A computed edit series for a minibinder against a Cyclobacteriaceae PIN family toxin

The target was the PIN family toxin component of a toxin-antitoxin system from Cyclobacteriaceae, possibly a single domain of the protein. The binding site was a largely helical surface in which hydrophobic side chains lay among charged and polar ones.

Target sequence: MKADFRFVVDTNVLVSVILSPSNTSRLAVEKATNHGVLIFSNETIAELFEVLQREKFDKYVLKEKRVKFGERLIAMSSLIPVSSVLKLSRDPKDDMFLNLAVDGHADYLISGDPDLLVLNPFQNIKIIRPIDFLSEDL

The starting design was an 80-residue minibinder that met this site mainly through its first helix, with some help from its third.

Starting sequence: MSREDLSPFSRFLDEFYYEEMLEYAANTGAVFREESERTGDEELKRIAERFEELALEGDKEGIMEYFRELDDMGYLPIYN

Predicted complex (target, then binder):
Amino acid sequence: MKADFRFVVDTNVLVSVILSPSNTSRLAVEKATNHGVLIFSNETIAELFEVLQREKFDKYVLKEKRVKFGERLIAMSSLIPVSSVLKLSRDPKDDMFLNLAVDGHADYLISGDPDLLVLNPFQNIKIIRPIDFLSEDL
Amino acid sequence: MSREDLSPFSRFLDEFYYEEMLEYAANTGAVFREESERTGDEELKRIAERFEELALEGDKEGIMEYFRELDDMGYLPIYN
Repeated sequence: MKADFRFVVDTNVLVSVILSPSNTSRLAVEKATNHGVLIFSNETIAELFEVLQREKFDKYVLKEKRVKFGERLIAMSSLIPVSSVLKLSRDPKDDMFLNLAVDGHADYLISGDPDLLVLNPFQNIKIIRPIDFLSEDL
Repeated sequence: MSREDLSPFSRFLDEFYYEEMLEYAANTGAVFREESERTGDEELKRIAERFEELALEGDKEGIMEYFRELDDMGYLPIYN
């Protein structure tokens, strides 16, 4: 019973949750929220809302509903003040997730990005695809 | 798992999906139809027709199941 796990989730995974009503990303994020808390930084919040507002998603779900999803998700999550500025991967955008995971003491970083996945395990952080996270014993 | 055992976020998602299910089907079906017309791909046309059929029937459970099938086959839009 027990552990309050701390999760960083790649923006692409979070956006996938709302783009269709049944998908692996939704199940993974639900599992995470049932076993602990999602953590965010100011930078990952900004990216989430920038991506949620992109016009290319208008044909799937209305923008105001995508924004409302993001607001509800952040309201149930923990904001971490990130001070690390480490260059940890081949992609500077991925460094944002890794610095958050380190400063926020994440147990998991859930992502489908090969540039992040190749770093697994990173310190005490398990970097894992949504589909593989569904098989984790928490 | 029953609705009462779900986290508050899971309950929010279930309610959101239920309220939006017919719109998800209509919108996604339109995407597949537009792409089938652009490419001539008959499989995309059949997918579009199936969404249109399910939406017309109001079969929310069937729509949910069909989305899962398409996701398993790799047809659903993933953020790019």

All structures and effects on binding described here came from computational prediction, and none was measured in a laboratory. Each mutant was built from, and compared with, the best design so far, called the incumbent. Edited positions always refer to the binder.

Mutant 1. The edits were Y to A at position 17 and E to L at position 20, both in the first helix. Y17 had hydrogen-bonded to the backbone of target V17 and lain against target P21 and R26, while E20 had formed a salt bridge with target K65. The mutant ranked level with the incumbent and was not kept. A17 only grazed P21 and R26, and L20 still leaned on K65. Neither the ring nor the salt bridge appeared essential.

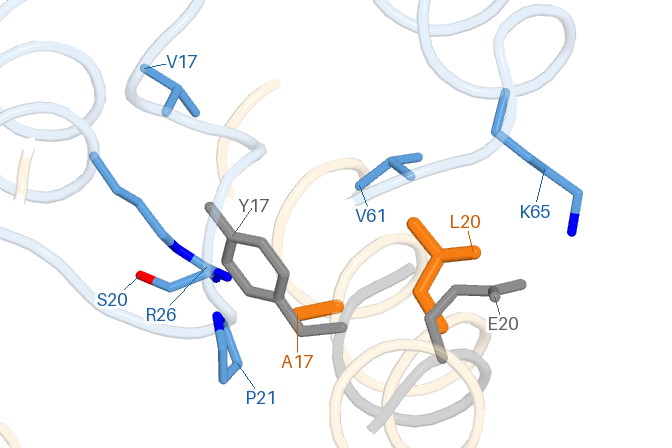
Y to A at position 17 and E to L at position 20 near target V17, P21, R26 and K65, with old side chains gray, new ones orange and target residues blue. In every panel, a dashed line is a polar contact in that particular model; only those that persist from model to model count as bonds in the text.

Mutant 2. This combined F to W at position 12, L to I at position 13, E to Q at position 20 and F to W at position 67. On the target, F12 had touched F69 and R72; L13, V17, R26, E30 and F69; E20, K65; and F67, S20 and P21. The combination underperformed in silico and was discarded. Both tryptophans kept the old contacts, W12 also reached target M76, and Q20 hydrogen-bonded to K65. However, I13 lost R26 and E30, and binder D71 let go of target N23 and T24. No single edit could be blamed.

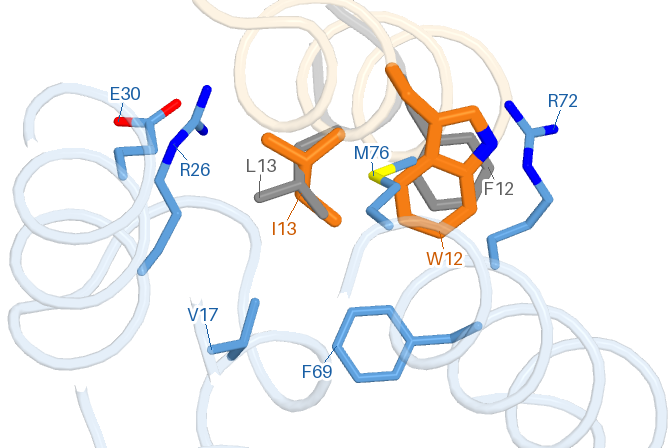
L to I at position 13 and F to W at position 12, with target V17, R26, E30, F69, R72 and M76.

Mutant 3. D to S at position 14 replaced a first-helix carboxylate that had paired with target R26 while sitting near the like charge of target E30. The edit was predicted to be neutral, and the incumbent stayed. S14 scarcely reached R26. Losing an attraction and a repulsion together may have balanced out.

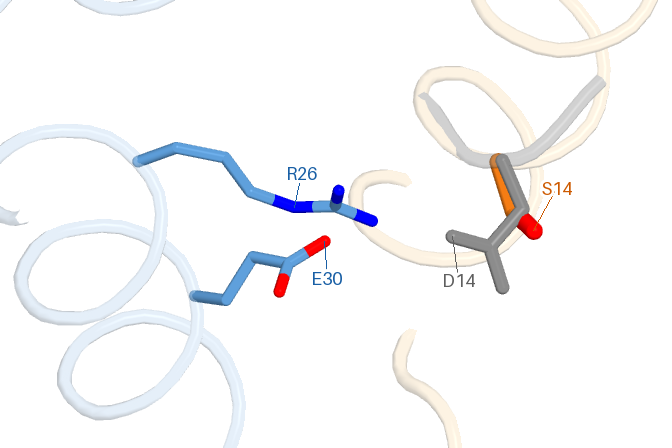
D to S at position 14, with target R26 and E30.

Mutant 4. F to H at position 9 was paired with D to A at position 71. F9 had nestled among target V29, T33, F69, L73 and M76. D71, in the third helix, had touched target N23 and hydrogen-bonded to the backbone of T24. The pair ranked worse and was dropped. No reliable binding pose emerged. A polar imidazole plausibly suited the hydrophobic patch poorly, although the loss of D71 could also have mattered.

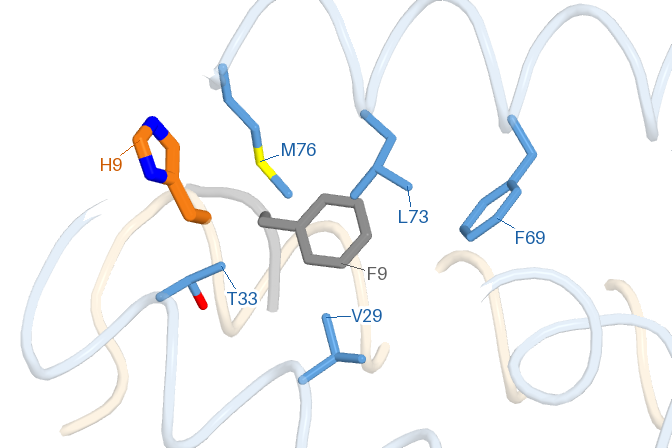
F to H at position 9, with target V29, T33, F69, L73 and M76.

Mutant 5. The edits were S to N at position 7 and D to E at position 14. S7, just before the first helix, had hydrogen-bonded to target N34, and D14 had paired with target R26. The ranking was essentially unchanged, so neither was adopted. N7 bonded to target T33 as well as N34, whereas E14 made almost no contact with R26. Again, that salt bridge seemed dispensable.

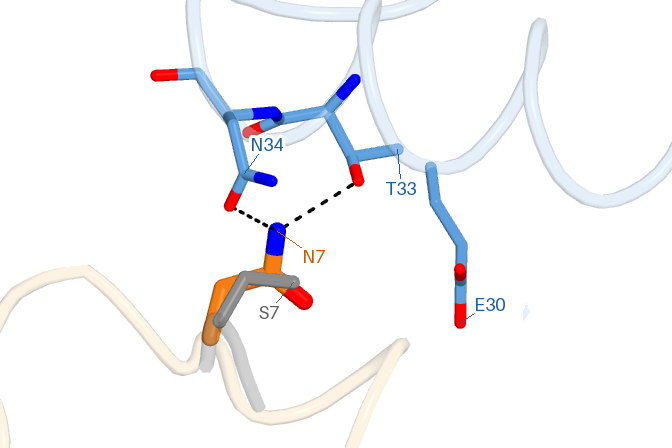
S to N at position 7, with target E30, T33 and N34.

Mutant 6. This carried F to L at position 16, V to L at position 31, L to K at position 76 and N to Q at position 80. On the target, F16 had rested on I18 and K65, V31 had met K59 and Y60, and L76 had brushed S20 and S22. N80 had no lasting partner. The mutant ranked lower and was set aside. Its placement on the target was uncertain, so contacts could not reveal which edit was responsible.

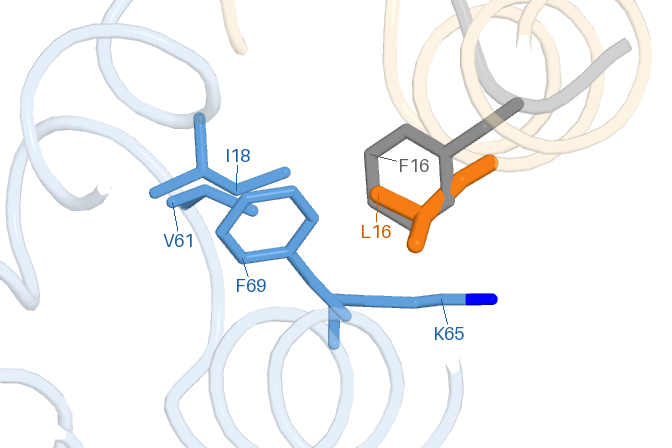
F to L at position 16, with target I18, V61, K65 and F69.

Mutant 7. Y to N at position 17 came with D to E at position 72. Y17 had bonded to the backbone of target V17 and covered target P21 and R26, while D72, in the third helix, had no regular contact. This mutant outperformed the incumbent in silico, and both edits were carried forward. N17 stayed against P21 and hydrogen-bonded to both its backbone and R26. A compact amide, able to donate and accept hydrogen bonds, probably suited this polar spot. E72 also lacked a steady partner, making N17 the likelier contributor, though neither edit was tested alone.

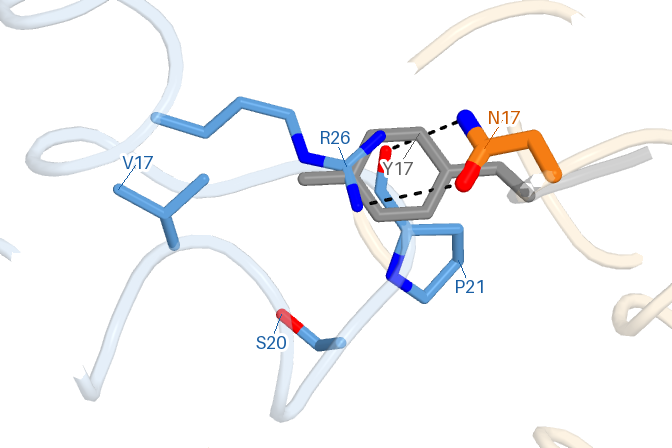
Y to N at position 17, with target V17, S20, P21 and R26.

Mutant 8. T to Y at position 28 altered a first-helix residue that had only skimmed target Y60. The edit was predicted to be beneficial, and the mutant became the incumbent. Y28 lay against target L19 and Y60 and hydrogen-bonded to the L19 backbone, while binder Y24 gave up contacts with target L19 and R26. Tyrosine apparently filled space that threonine could not reach, its ring covering nonpolar surface and its hydroxyl suiting a backbone partner.

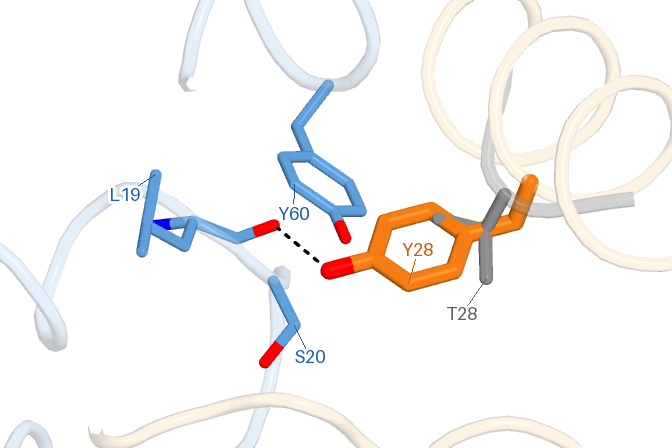
T to Y at position 28, with target L19, S20 and Y60.

Mutant 9. Y to M at position 79 changed a residue in the C-terminal loop that had only fringe contact with target S16 and S25. The mutant ranked about the same and was not retained. M79 settled on target L19, but a hydrophobic contact from this probably mobile tail seemed to add little.

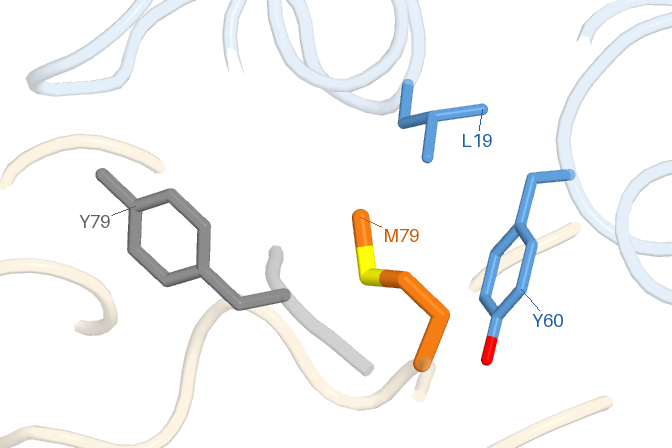
Y to M at position 79, with target L19 and Y60 and the old binder laid onto the new pose.

Mutant 10. F to A at position 16 removed the ring that had rested on target I18 and K65. The edit was predicted to be strongly deleterious and was rejected. A16 had no stable contact, and binder F12 lost target F69. New polar contacts elsewhere, including a salt bridge from binder E23 to target K65, did not compensate. A methyl group was presumably too small to cover this surface.

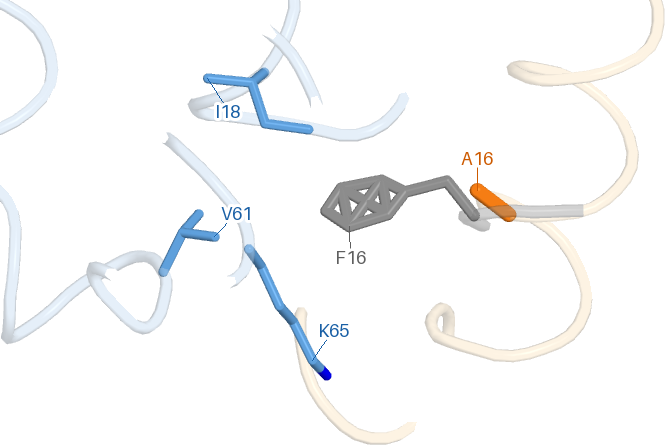
F to A at position 16, with target I18, V61 and K65.

Mutant 11. F to W at position 16 was combined with Y to M at position 79. F16 had touched target I18 and K65, and Y79 had grazed target S16 and S25. The combination was predicted to be neutral, leaving the incumbent in place. W16 kept I18 and K65 and added target V61 and F69, though binder L13 lost F69. M79 now met target N12, V15 and F57. Since M79 alone had been neutral, position 16 appeared to accept either aromatic ring.

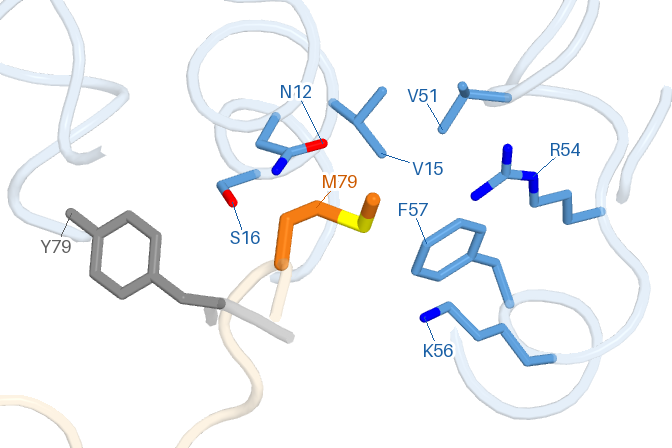
Y to M at position 79, with target N12, V15, S16 and F57.

Mutant 12. E to R at position 20 reversed the charge of the residue salt-bridged to target K65. The mutant ranked far worse and was discarded. R20 still lay against K65, bringing positive charges together, and a regained salt bridge between binder D14 and target R26 did not offset this. Because uncharged leucine had been tolerated in mutant 1, repulsion was a likelier cause than the missing bridge.

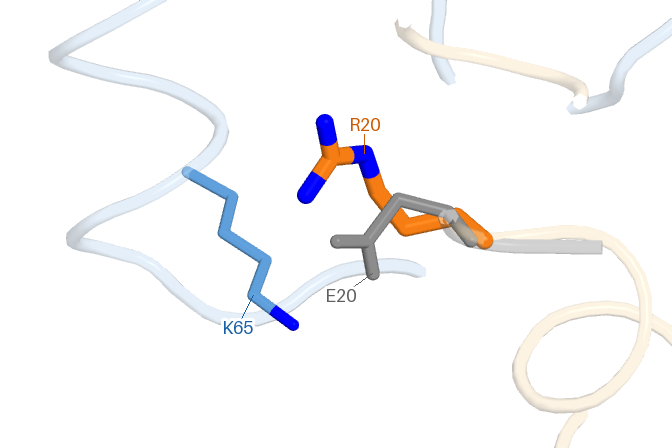
E to R at position 20, with target K65.

Mutant 13. The edits, all in the first helix, were S to E at position 10, L to A at position 13, F to W at position 16 and A to R at position 26. On the target, S10 had hydrogen-bonded to E30; L13 had touched V17, R26, E30 and F69; and F16 had met I18 and K65. A26 had no steady partner. The mutant ranked higher and took over as incumbent with all four edits. E10 lay along target E30 and N34 and hydrogen-bonded to N34, despite the like charge of E30. A13 hardly touched the target, W16 rested on target K65 and F69, and binder R26 made no lasting contact. Binder D5, F9 and F12 gained target N34, E30 and M76, respectively. A smaller residue 13 may have let the helix reseat, but the credit could not be divided.

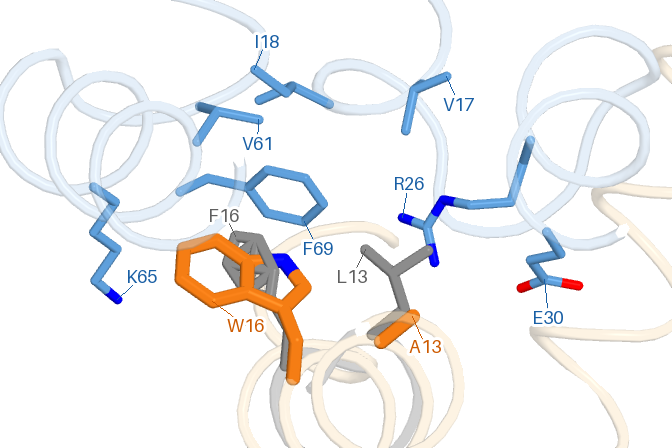
L to A at position 13 and F to W at position 16, with target V17, I18, R26, E30, K65 and F69.

Mutant 14. E to N at position 20 shortened and neutralized the salt-bridge partner of target K65. The mutant ranked alongside the incumbent and did not replace it. N20 hydrogen-bonded to K65, suggesting that a neutral acceptor could stand in for the carboxylate.

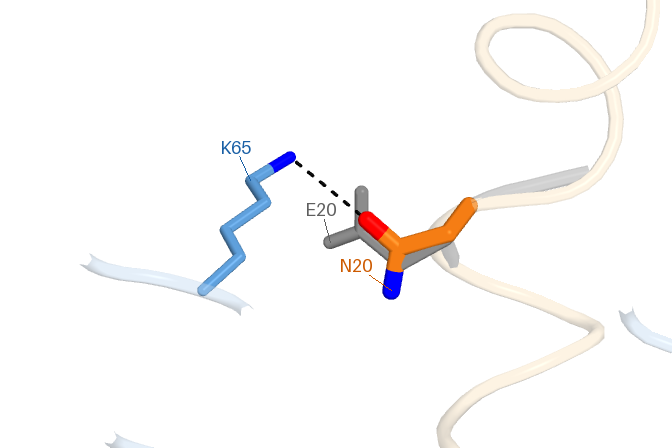
E to N at position 20, with target K65.

Mutant 15. N to F at position 27 replaced a first-helix amide that had lain against target Y60 and hydrogen-bonded to its backbone. The mutant underperformed severely in silico and was dropped. The complex could not be modelled with confidence. A phenyl side chain cannot supply that hydrogen bond, and its bulk may also have been hard to fit.

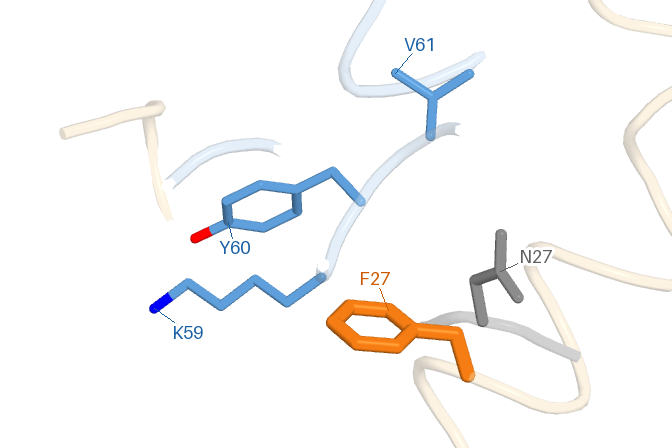
N to F at position 27, with target K59, Y60 and V61.

Mutant 16. A to L at position 13, a reversion, accompanied N to L at position 27. A13 had just skimmed target R26 and E30, and N27 had bonded to the backbone of target Y60. The pair was predicted to be deleterious and was not kept. L13 again pressed on target V17, R26 and E30, while L27 touched target K59 and Y60 without the hydrogen bond. The added nonpolar contact may not have made up for that bond, although crowding at position 13 was also possible.

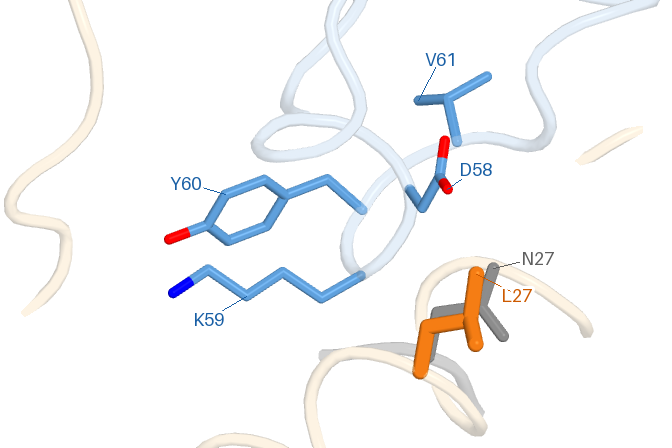
N to L at position 27, with target D58, K59, Y60 and V61.

Mutant 17. E to G at position 10 removed a side chain that had lain along target E30 and N34 and hydrogen-bonded to N34. The mutant ranked much lower, and the incumbent stood. G10 had no consistent contact, binder D5 lost target N34, and binder S7 lost target T33. Any relief of repulsion from E30 was evidently outweighed. Glycine may also have loosened the start of the helix, so the result did not show that glutamate itself was required.

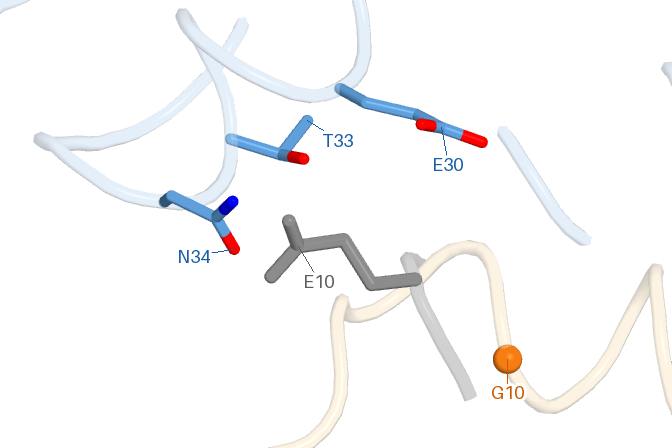
E to G at position 10, with target E30, T33 and N34.

Mutant 18. A to Y at position 13 was made with L to F at position 76. A13 had been in marginal contact with target R26 and E30, as had the loop residue L76 with target S20 and S22. Together they were predicted to be highly deleterious and were rejected. No dependable pose was obtained. Tyrosine may have been too large to fit between the helix and the target, but F76 could not be excluded as a cause.

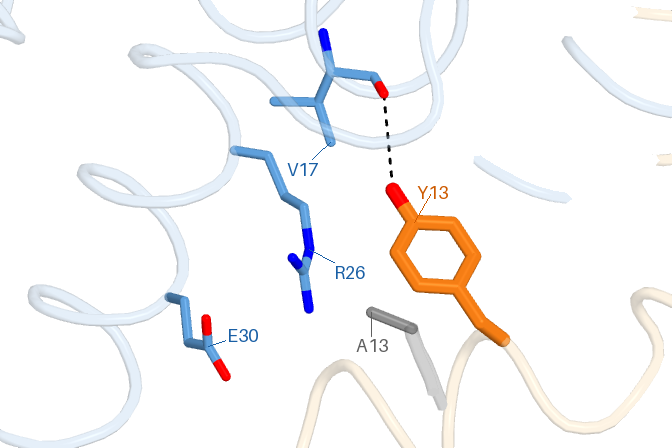
A to Y at position 13, with target V17, R26 and E30.

Mutant 19. V was introduced by the single edit N to V at position 27, where N27 had touched target Y60 and bonded to its backbone. The mutant ranked worse and was not adopted. V27 kept the contact with Y60 but not the hydrogen bond, and binder Y24 lost target V61. Small, medium and large hydrophobic residues here had all appeared in lower-ranking mutants, which pointed to the amide's hydrogen bond more than to size alone.

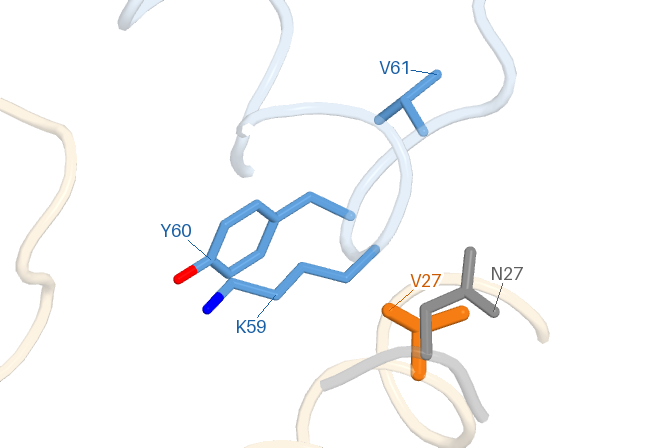
N to V at position 27, with target K59, Y60 and V61.

The best design overall was mutant 13, which ranked far better than the start and had a confidently predicted interface. It carried N17 and E72 from mutant 7, Y28 from mutant 8, and its own E10, A13, W16 and R26.

Final sequence: MSREDLSPFERFADEWNYEEMLEYARNYGAVFREESERTGDEELKRIAERFEELALEGDKEGIMEYFRELDEMGYLPIYN

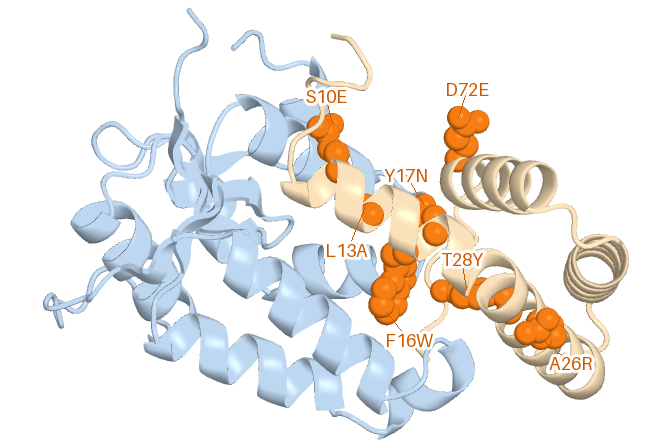
The whole final complex, with the target pale blue, the binder pale orange and side chains that differ from the start as orange spheres.

The predictions favored a first helix that combined aromatic packing with hydrogen bonds to the target's backbone. Binder F9 and F12 covered the hydrophobic patch around target F69, L73 and M76, though neither was edited alone. Position 16 called for a large ring, F or W, beside target K65. Further along, the preferred arrangement had binder N17, Y24, N27 and Y28 bonded to the backbones of target P21, I18, Y60 and L19, respectively, with single edits supporting N27 and Y28. Position 10 did best with a polar side chain reaching target N34, and position 20 accepted an acidic or uncharged one. Alanine at position 13 belonged to the best combination, although its own effect was never isolated.

The predictions disfavored alanine at position 16, a positive charge at position 20, glycine at position 10 and hydrophobic residues at position 27. Less certainly, they also argued against histidine at position 9 and bulk at position 13. The salt bridge at position 14 and extra contacts from position 79 made little computed difference.